Ranking nanobody variants against a fungal aldolase

The target is a fructose-bisphosphate aldolase from the leotiomyceta fungi, and the sequence used may be just one domain of it.

Target sequence: MSYNVYLIMSTGMPRDHHALFVETNPATGSGHIYQVTGNIQNGMVFEDKPGEPPDQQPTFHGKTLLGSVRGDYEKAFKDVCLGTEPPKKQFDGPRRLYPTDPIRRCQEWTAEAIRALSSAGILL

Starting nanobody: EVQLVESGGGVVQPGGSLRLSCAASGFTEDALFMYWYRQAAGIERELIASITLGGHTIYVDSVKGRFTISRDNSENTMYLQMNSLRAEDTGLYYCARFYLTKRGRYTIDFYWGQGTLVTVSS

Predicted starting complex, target first:
Amino acid sequence: MSYNVYLIMSTGMPRDHHALFVETNPATGSGHIYQVTGNIQNGMVFEDKPGEPPDQQPTFHGKTLLGSVRGDYEKAFKDVCLGTEPPKKQFDGPRRLYPTDPIRRCQEWTAEAIRALSSAGILL
Amino acid sequence: EVQLVESGGGVVQPGGSLRLSCAASGFTEDALFMYWYRQAAGIERELIASITLGGHTIYVDSVKGRFTISRDNSENTMYLQMNSLRAEDTGLYYCARFYLTKRGRYTIDFYWGQGTLVTVSS
């Protein structure tokens, strides 16, 4: 068996929030969400949890199919996500702590996670 | 500059066939995912088929067994073979590509074509 994997885009500031969603129940559209939460004033943290259908959420902007995972995906998928370090604290009030580094938020973490999952052969 | 150009749309009777093409130019990297979407009048654009760099394909139920997505890496072109066409297949067909681009950090870049019209009518 296999499950479809989507990039979920939802309302965020200054840019949309991105998350990965594995649709484990196609009859209802529910599944598992993998993301980073928080902000770059305090640093972000990784979160995985059961998720309701993303298109039923009020902040939903869209979803993009990325591919699929095998039915036994959970441990390997989560291990790769955990190996992608969440964005750290990058601001102290209005001041950048690392002014020469590109800013790194949830979208950058998500792109890195997609690359890692694809390279590991987990995301097909 | 990067560009995606669809072609092959037209008017066809129910039960007929069409082959759509999506030619890409100006890209220096391989797309991780490639897609066909369609948009009927008054409806949001919907995904109908996708293909990965490795050739793995996914179809929505409404087109399974009738449509086939394929790619020709040497021509940098993606195709959609549409058979057993129905009136509800009428719409504007878009190709799209998903890239991961490294510019300091990885970013997601998604590109759309302009669309090609398919009309299925008796």

The site spans target strands carrying Leu7 and Thr64 to Ser68, a helix carrying Glu108 to Ser118, and loops around Pro102 and Leu124. Residues are numbered sequentially along each chain, without an antibody numbering scheme. Every structure and outcome here is computed, and none rests on a binding measurement.

All mutations are in the binder. Each candidate is made from the running best, initially the starting nanobody, and compared with it.

Problem 1. What does Tyr35→Arg do in CDR1?

Solution. It ranks worse. Tyr35 rests against target Thr64 and hydrogen bonds to the backbone of target Leu65, whereas the arginine candidate has no reliable predicted placement. A flexible, charged chain probably fits this strand less well than a rigid ring tipped with a hydroxyl.

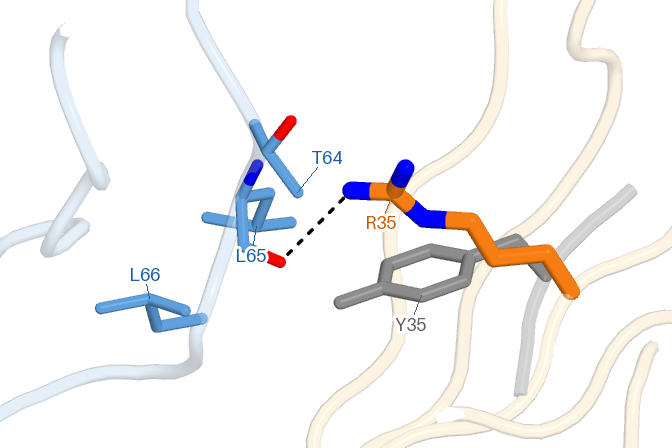
Tyr35→Arg beside target Thr64, Leu65 and Leu66, with the old side chain gray, the new one orange and target residues blue. Only one of the repeated predictions is pictured each time, with dashes for its possible hydrogen bonds; the discussion ignores those that don't recur across predictions.

Problem 2. How does Tyr35→Pro fare?

Solution. It scores below the running best, with an uncertain pose. Proline cannot donate tyrosine's hydrogen bond to target Leu65, and it may also distort the binder's backbone.

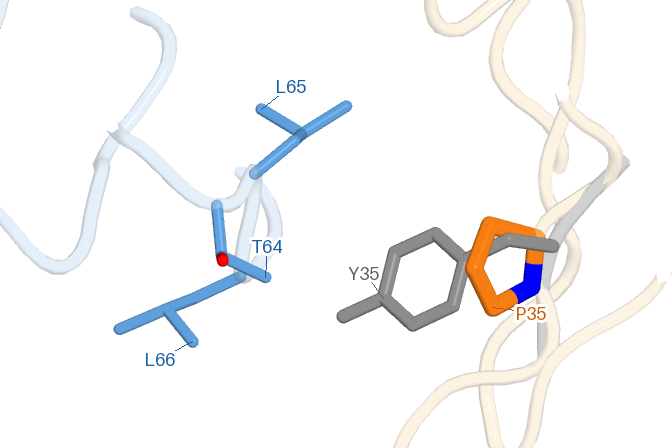
Tyr35→Pro, laid onto the earlier design's pose, near target Thr64 to Leu66.

Problem 3. What about Tyr35→Ile?

Solution. This candidate is predicted to bind worse and cannot be placed with confidence. Isoleucine is hydrophobic but lacks the reach and hydroxyl that tyrosine uses at the target's Leu65 backbone.

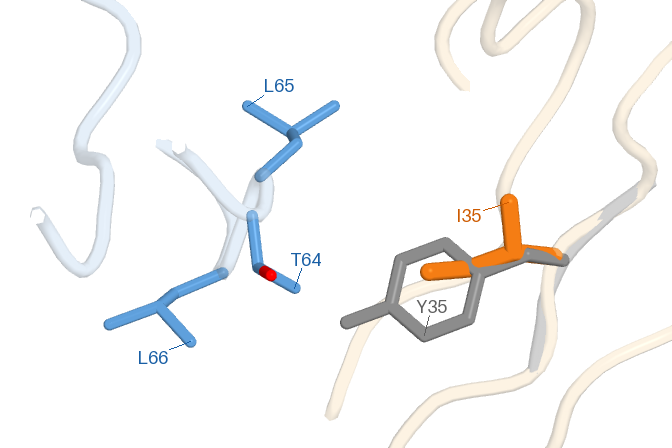
Tyr35→Ile, overlaid on the earlier pose, with target Thr64 to Leu66.

Problem 4. Where does Tyr35→Leu/Thr107→Val rank?

Solution. It ranks worse, and its contacts are unresolved. Thr107 in CDR3 only grazes target Ala111, so losing the tyrosine is the likelier cause, although the mutations are not tested separately.

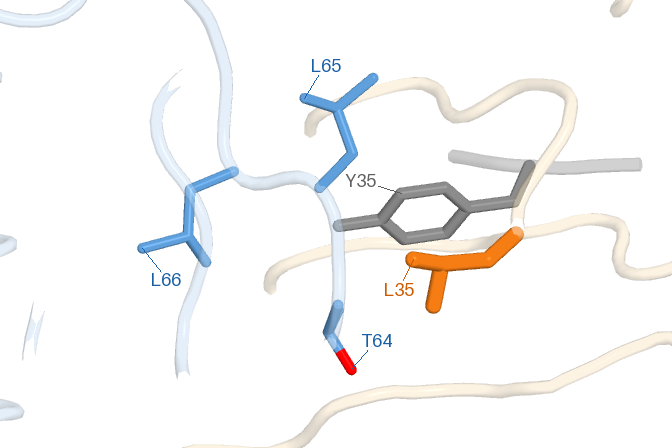
Tyr35→Leu beside target Thr64, Leu65 and Leu66.

Problem 5. What follows from Phe33→Thr/His56→Phe?

Solution. The pair scores below the running best and yields no dependable pose. Phe33 in CDR1 covers target Leu66, while His56 in CDR2 hydrogen bonds to target Ser68 and leans on target Leu124. Threonine offers less hydrophobic surface and phenylalanine cannot make that bond, so either could be responsible.

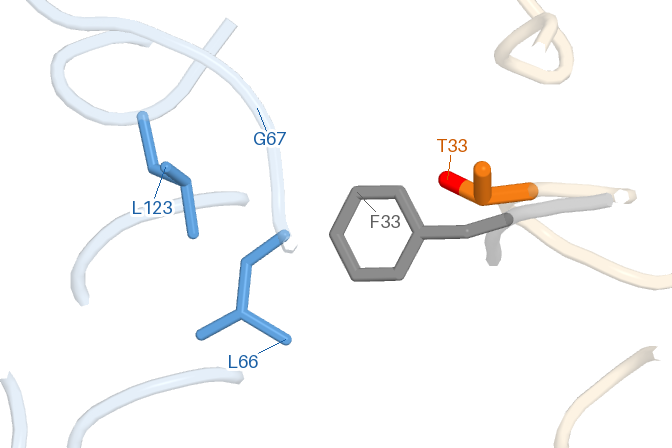
Phe33→Thr, laid onto the earlier pose, near target Leu66, Gly67 and Leu123.

Problem 6. How does Thr107→Trp/Ile108→Tyr in CDR3 compare?

Solution. It is predicted to bind worse. Ile108 sits against target Leu7 and Ala111, and Thr107 brushes the latter. Two large rings may crowd this spot, but without a trustworthy pose that remains a guess.

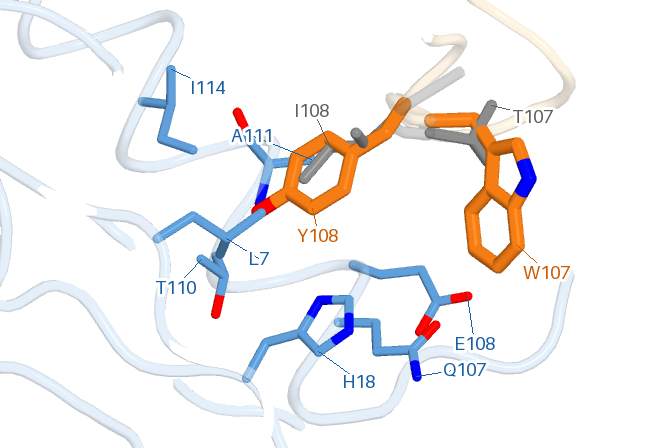
Thr107→Trp/Ile108→Tyr among target residues including Leu7, Ala111 and Ile114.

Problem 7. What is the effect of Phe110→Arg in CDR3?

Solution. The candidate ranks worse, with no settled placement. Phe110 hardly reaches target Thr64, so its contacts do not explain the result.

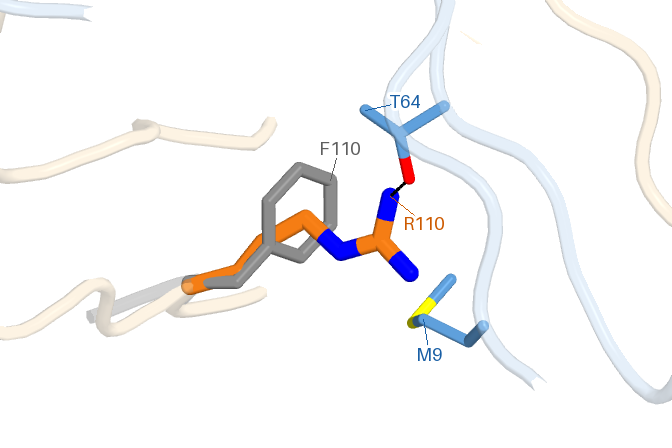
Phe110→Arg near target Met9 and Thr64.

Problem 8. How does Tyr35→His score?

Solution. It scores below the running best, and its pose is unreliable. Histidine has a ring and can donate a hydrogen bond, but may be too short to reach the target's Leu65 backbone. Tyrosine's particular geometry seems to matter.

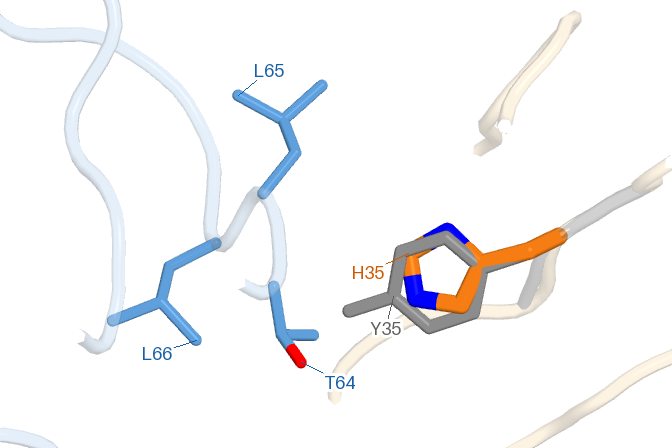
Tyr35→His, overlaid on the earlier pose, beside target Thr64 to Leu66.

Problem 9. What happens with Ile108→Val?

Solution. It ranks worse. Valine is one carbon smaller and plausibly underfills the space against target Leu7 and Ala111, though the modelled complex is too uncertain to confirm this.

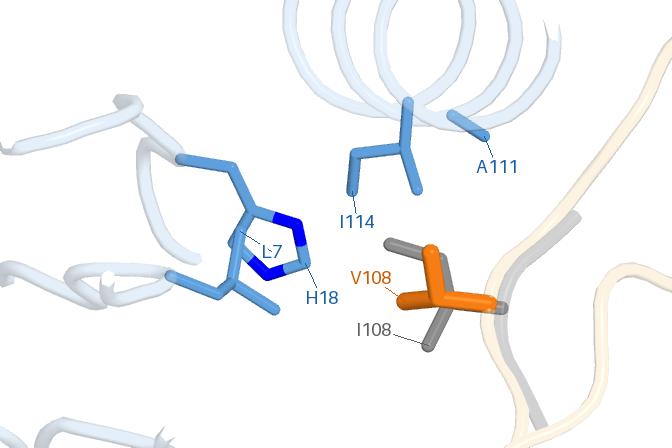
Ile108→Val with target Leu7, His18, Ala111 and Ile114.

Problem 10. What does Arg105→Tyr do in CDR3?

Solution. It is predicted to bind far better and becomes the running best. Arg105 lies against target Pro102, Arg104 and Glu108 and hydrogen bonds to the Pro102 backbone, but it puts a positive charge near that of Arg104. Tyrosine touches the same residues without the hydrogen bond. Relief of charge repulsion, with a neutral ring preserving the packing, probably outweighs that loss.

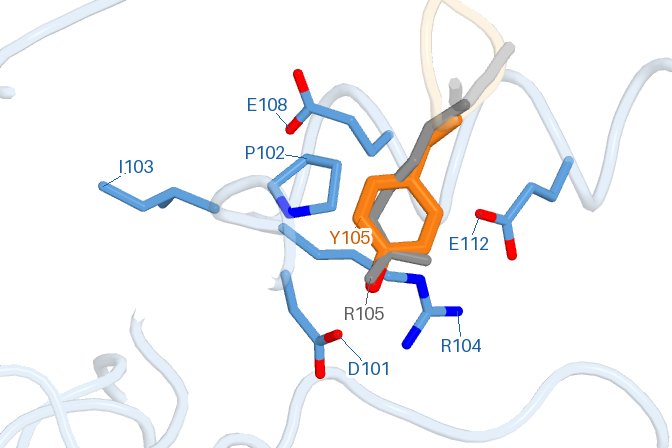
Arg105→Tyr among target residues including Pro102, Arg104 and Glu108.

Problem 11. How does Leu100→Val/Tyr106→Trp in CDR3 fare?

Solution. It ranks better and is carried forward. Valine keeps leucine's contacts with target Ala111 and Arg115. Tyr106 touches and hydrogen bonds to target Arg115, while tryptophan gives up the bond and spreads over target Ala111, Glu112 and Arg115.

Elsewhere, binder Phe98 gains contact with target Leu7 and Thr64, and binder Tyr105 now hydrogen bonds to the target's Pro102 backbone. Broader coverage of the helix may help, but neither mutation can be credited alone.

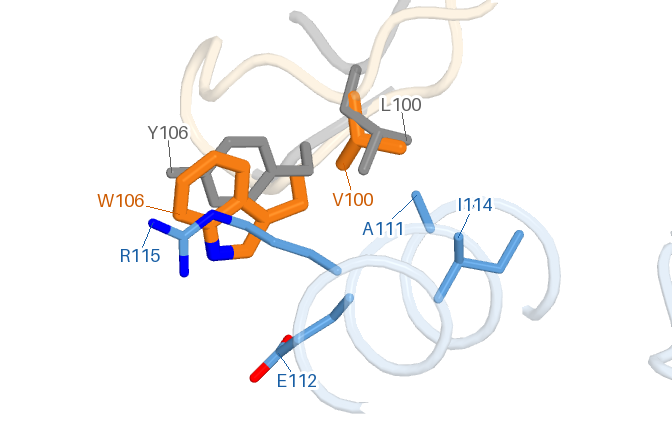
Leu100→Val/Tyr106→Trp with target Ala111, Glu112, Ile114 and Arg115.

Problem 12. Where does Ile108→Leu rank?

Solution. It ranks far worse. Leucine still meets target Leu7 and Ala111 and also reaches target Ile114, while binder Phe98 loses its contact with Ile114. Moving the side-chain branch may disturb the neighboring ring. Together with the valine result, this suggests that both size and shape count here.

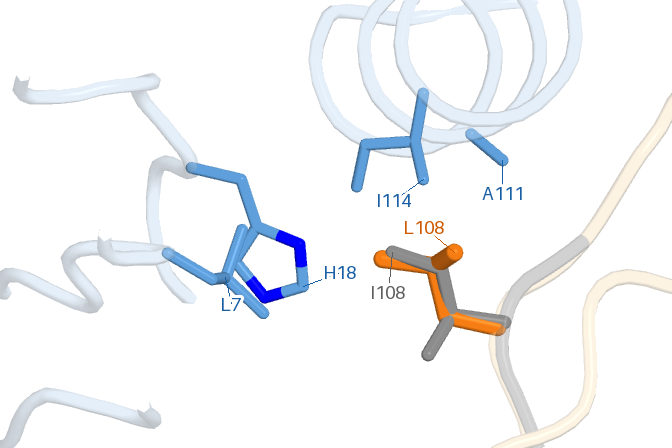
Ile108→Leu with target Leu7, His18, Ala111 and Ile114.

Problem 13. What is the effect of Ile58→Gly in CDR2?

Solution. It scores far below the running best. Ile58 lies over target Leu65 and Gly67, whereas glycine makes no lasting contact. That stretch of strand presumably loses useful hydrophobic cover.

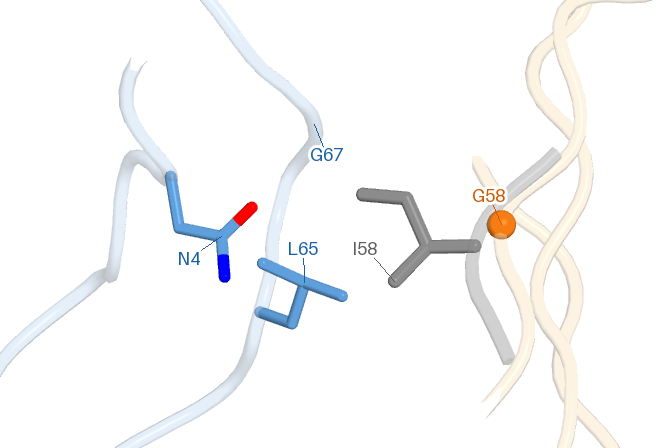
Ile58→Gly near target Asn4, Leu65 and Gly67.

Problem 14. What happens with Thr52→Ser in CDR2?

Solution. It scores above the running best and replaces it. Threonine presses against target Leu124, which serine only skims. Binder Tyr35 gains packing against target Leu65 and binder Phe110 against target Thr64, while binder Phe33 loses touch with target Ile114. Removing a methyl group may let the nanobody settle differently on the strand.

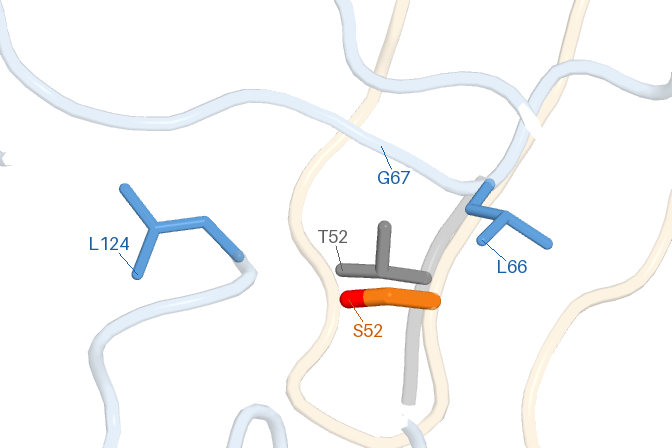
Thr52→Ser near target Leu66, Gly67 and Leu124.

Problem 15. How does Tyr35→Gly compare?

Solution. It is predicted to bind far worse, with no credible pose. In the running best, Tyr35 both contacts target Leu65 and bonds to its backbone. Glycine has no side chain for either role.

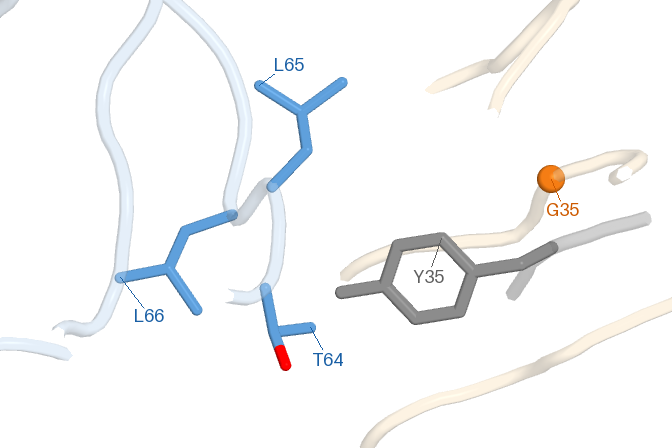
Tyr35→Gly beside target Thr64, Leu65 and Leu66.

Problem 16. What follows from Phe33→Gly/His56→Leu?

Solution. The pair ranks far worse and cannot be reliably placed. Glycine removes the ring covering target Leu66 and Leu123. Leucine might still touch target Leu124 but cannot reproduce histidine's hydrogen bond to target Ser68. These positions again change together, so their separate shares are unknown.

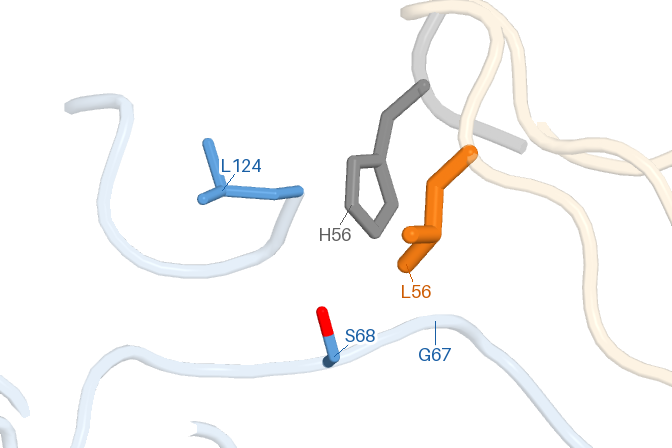
His56→Leu near target Gly67, Ser68 and Leu124.

Problem 17. What does Phe98→Ser do in CDR3?

Solution. It scores far below the running best, and its placement is uncertain. Phe98 bridges target Leu7, Thr64 and Leu66 on the strands and Ile114 on the helix. Small, polar serine probably leaves this mostly hydrophobic space unfilled.

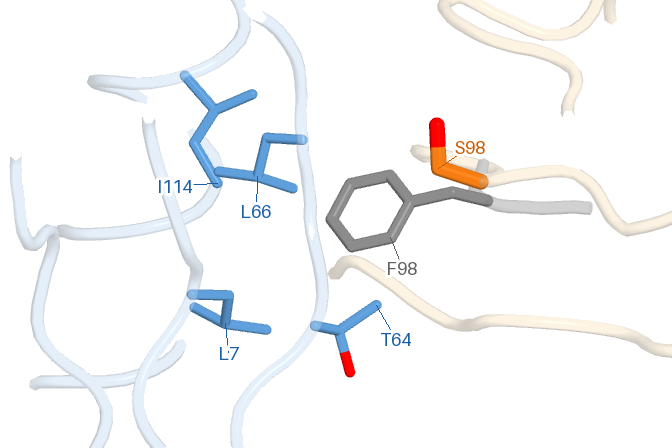
Phe98→Ser with target Leu7, Thr64, Leu66 and Ile114.

The best design overall is candidate 14, which carries Thr52→Ser/Leu100→Val/Arg105→Tyr/Tyr106→Trp. It ranks far better than the start, and its interface is predicted with confidence.

Final sequence: EVQLVESGGGVVQPGGSLRLSCAASGFTEDALFMYWYRQAAGIERELIASISLGGHTIYVDSVKGRFTISRDNSENTMYLQMNSLRAEDTGLYYCARFYVTKRGYWTIDFYWGQGTLVTVSS

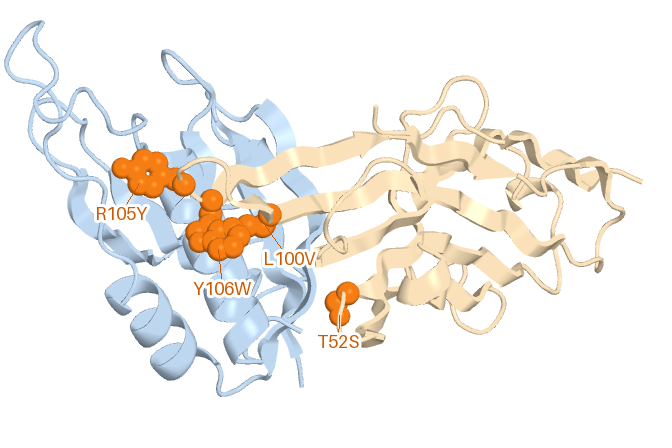
The whole final complex, with the target pale blue, the binder pale orange and side chains that differ from the start as orange spheres.

Along the target's strands, the predictions favor hydrophobic cover with well-placed hydrogen bonds. Binder Tyr35 bonds to the target's Leu65 backbone and outranks every replacement tried, while binder Ile58 covers target Leu65 and Gly67. Binder Phe33 and His56, tested only together, are best kept, as is Phe110. Between strands and helix, the preferred binder side chains are an aromatic ring at 98 and isoleucine at 108.

Toward the helix and loops, the predictions favor neutral Tyr105 beside target Arg104, Val100 together with Trp106 over target Ala111 and Arg115, and small Ser52 near target Leu124. They disfavor a positive charge next to target Arg104, reshaping binder Ile108, and stripping the side chains from binder positions 35, 58 or 98.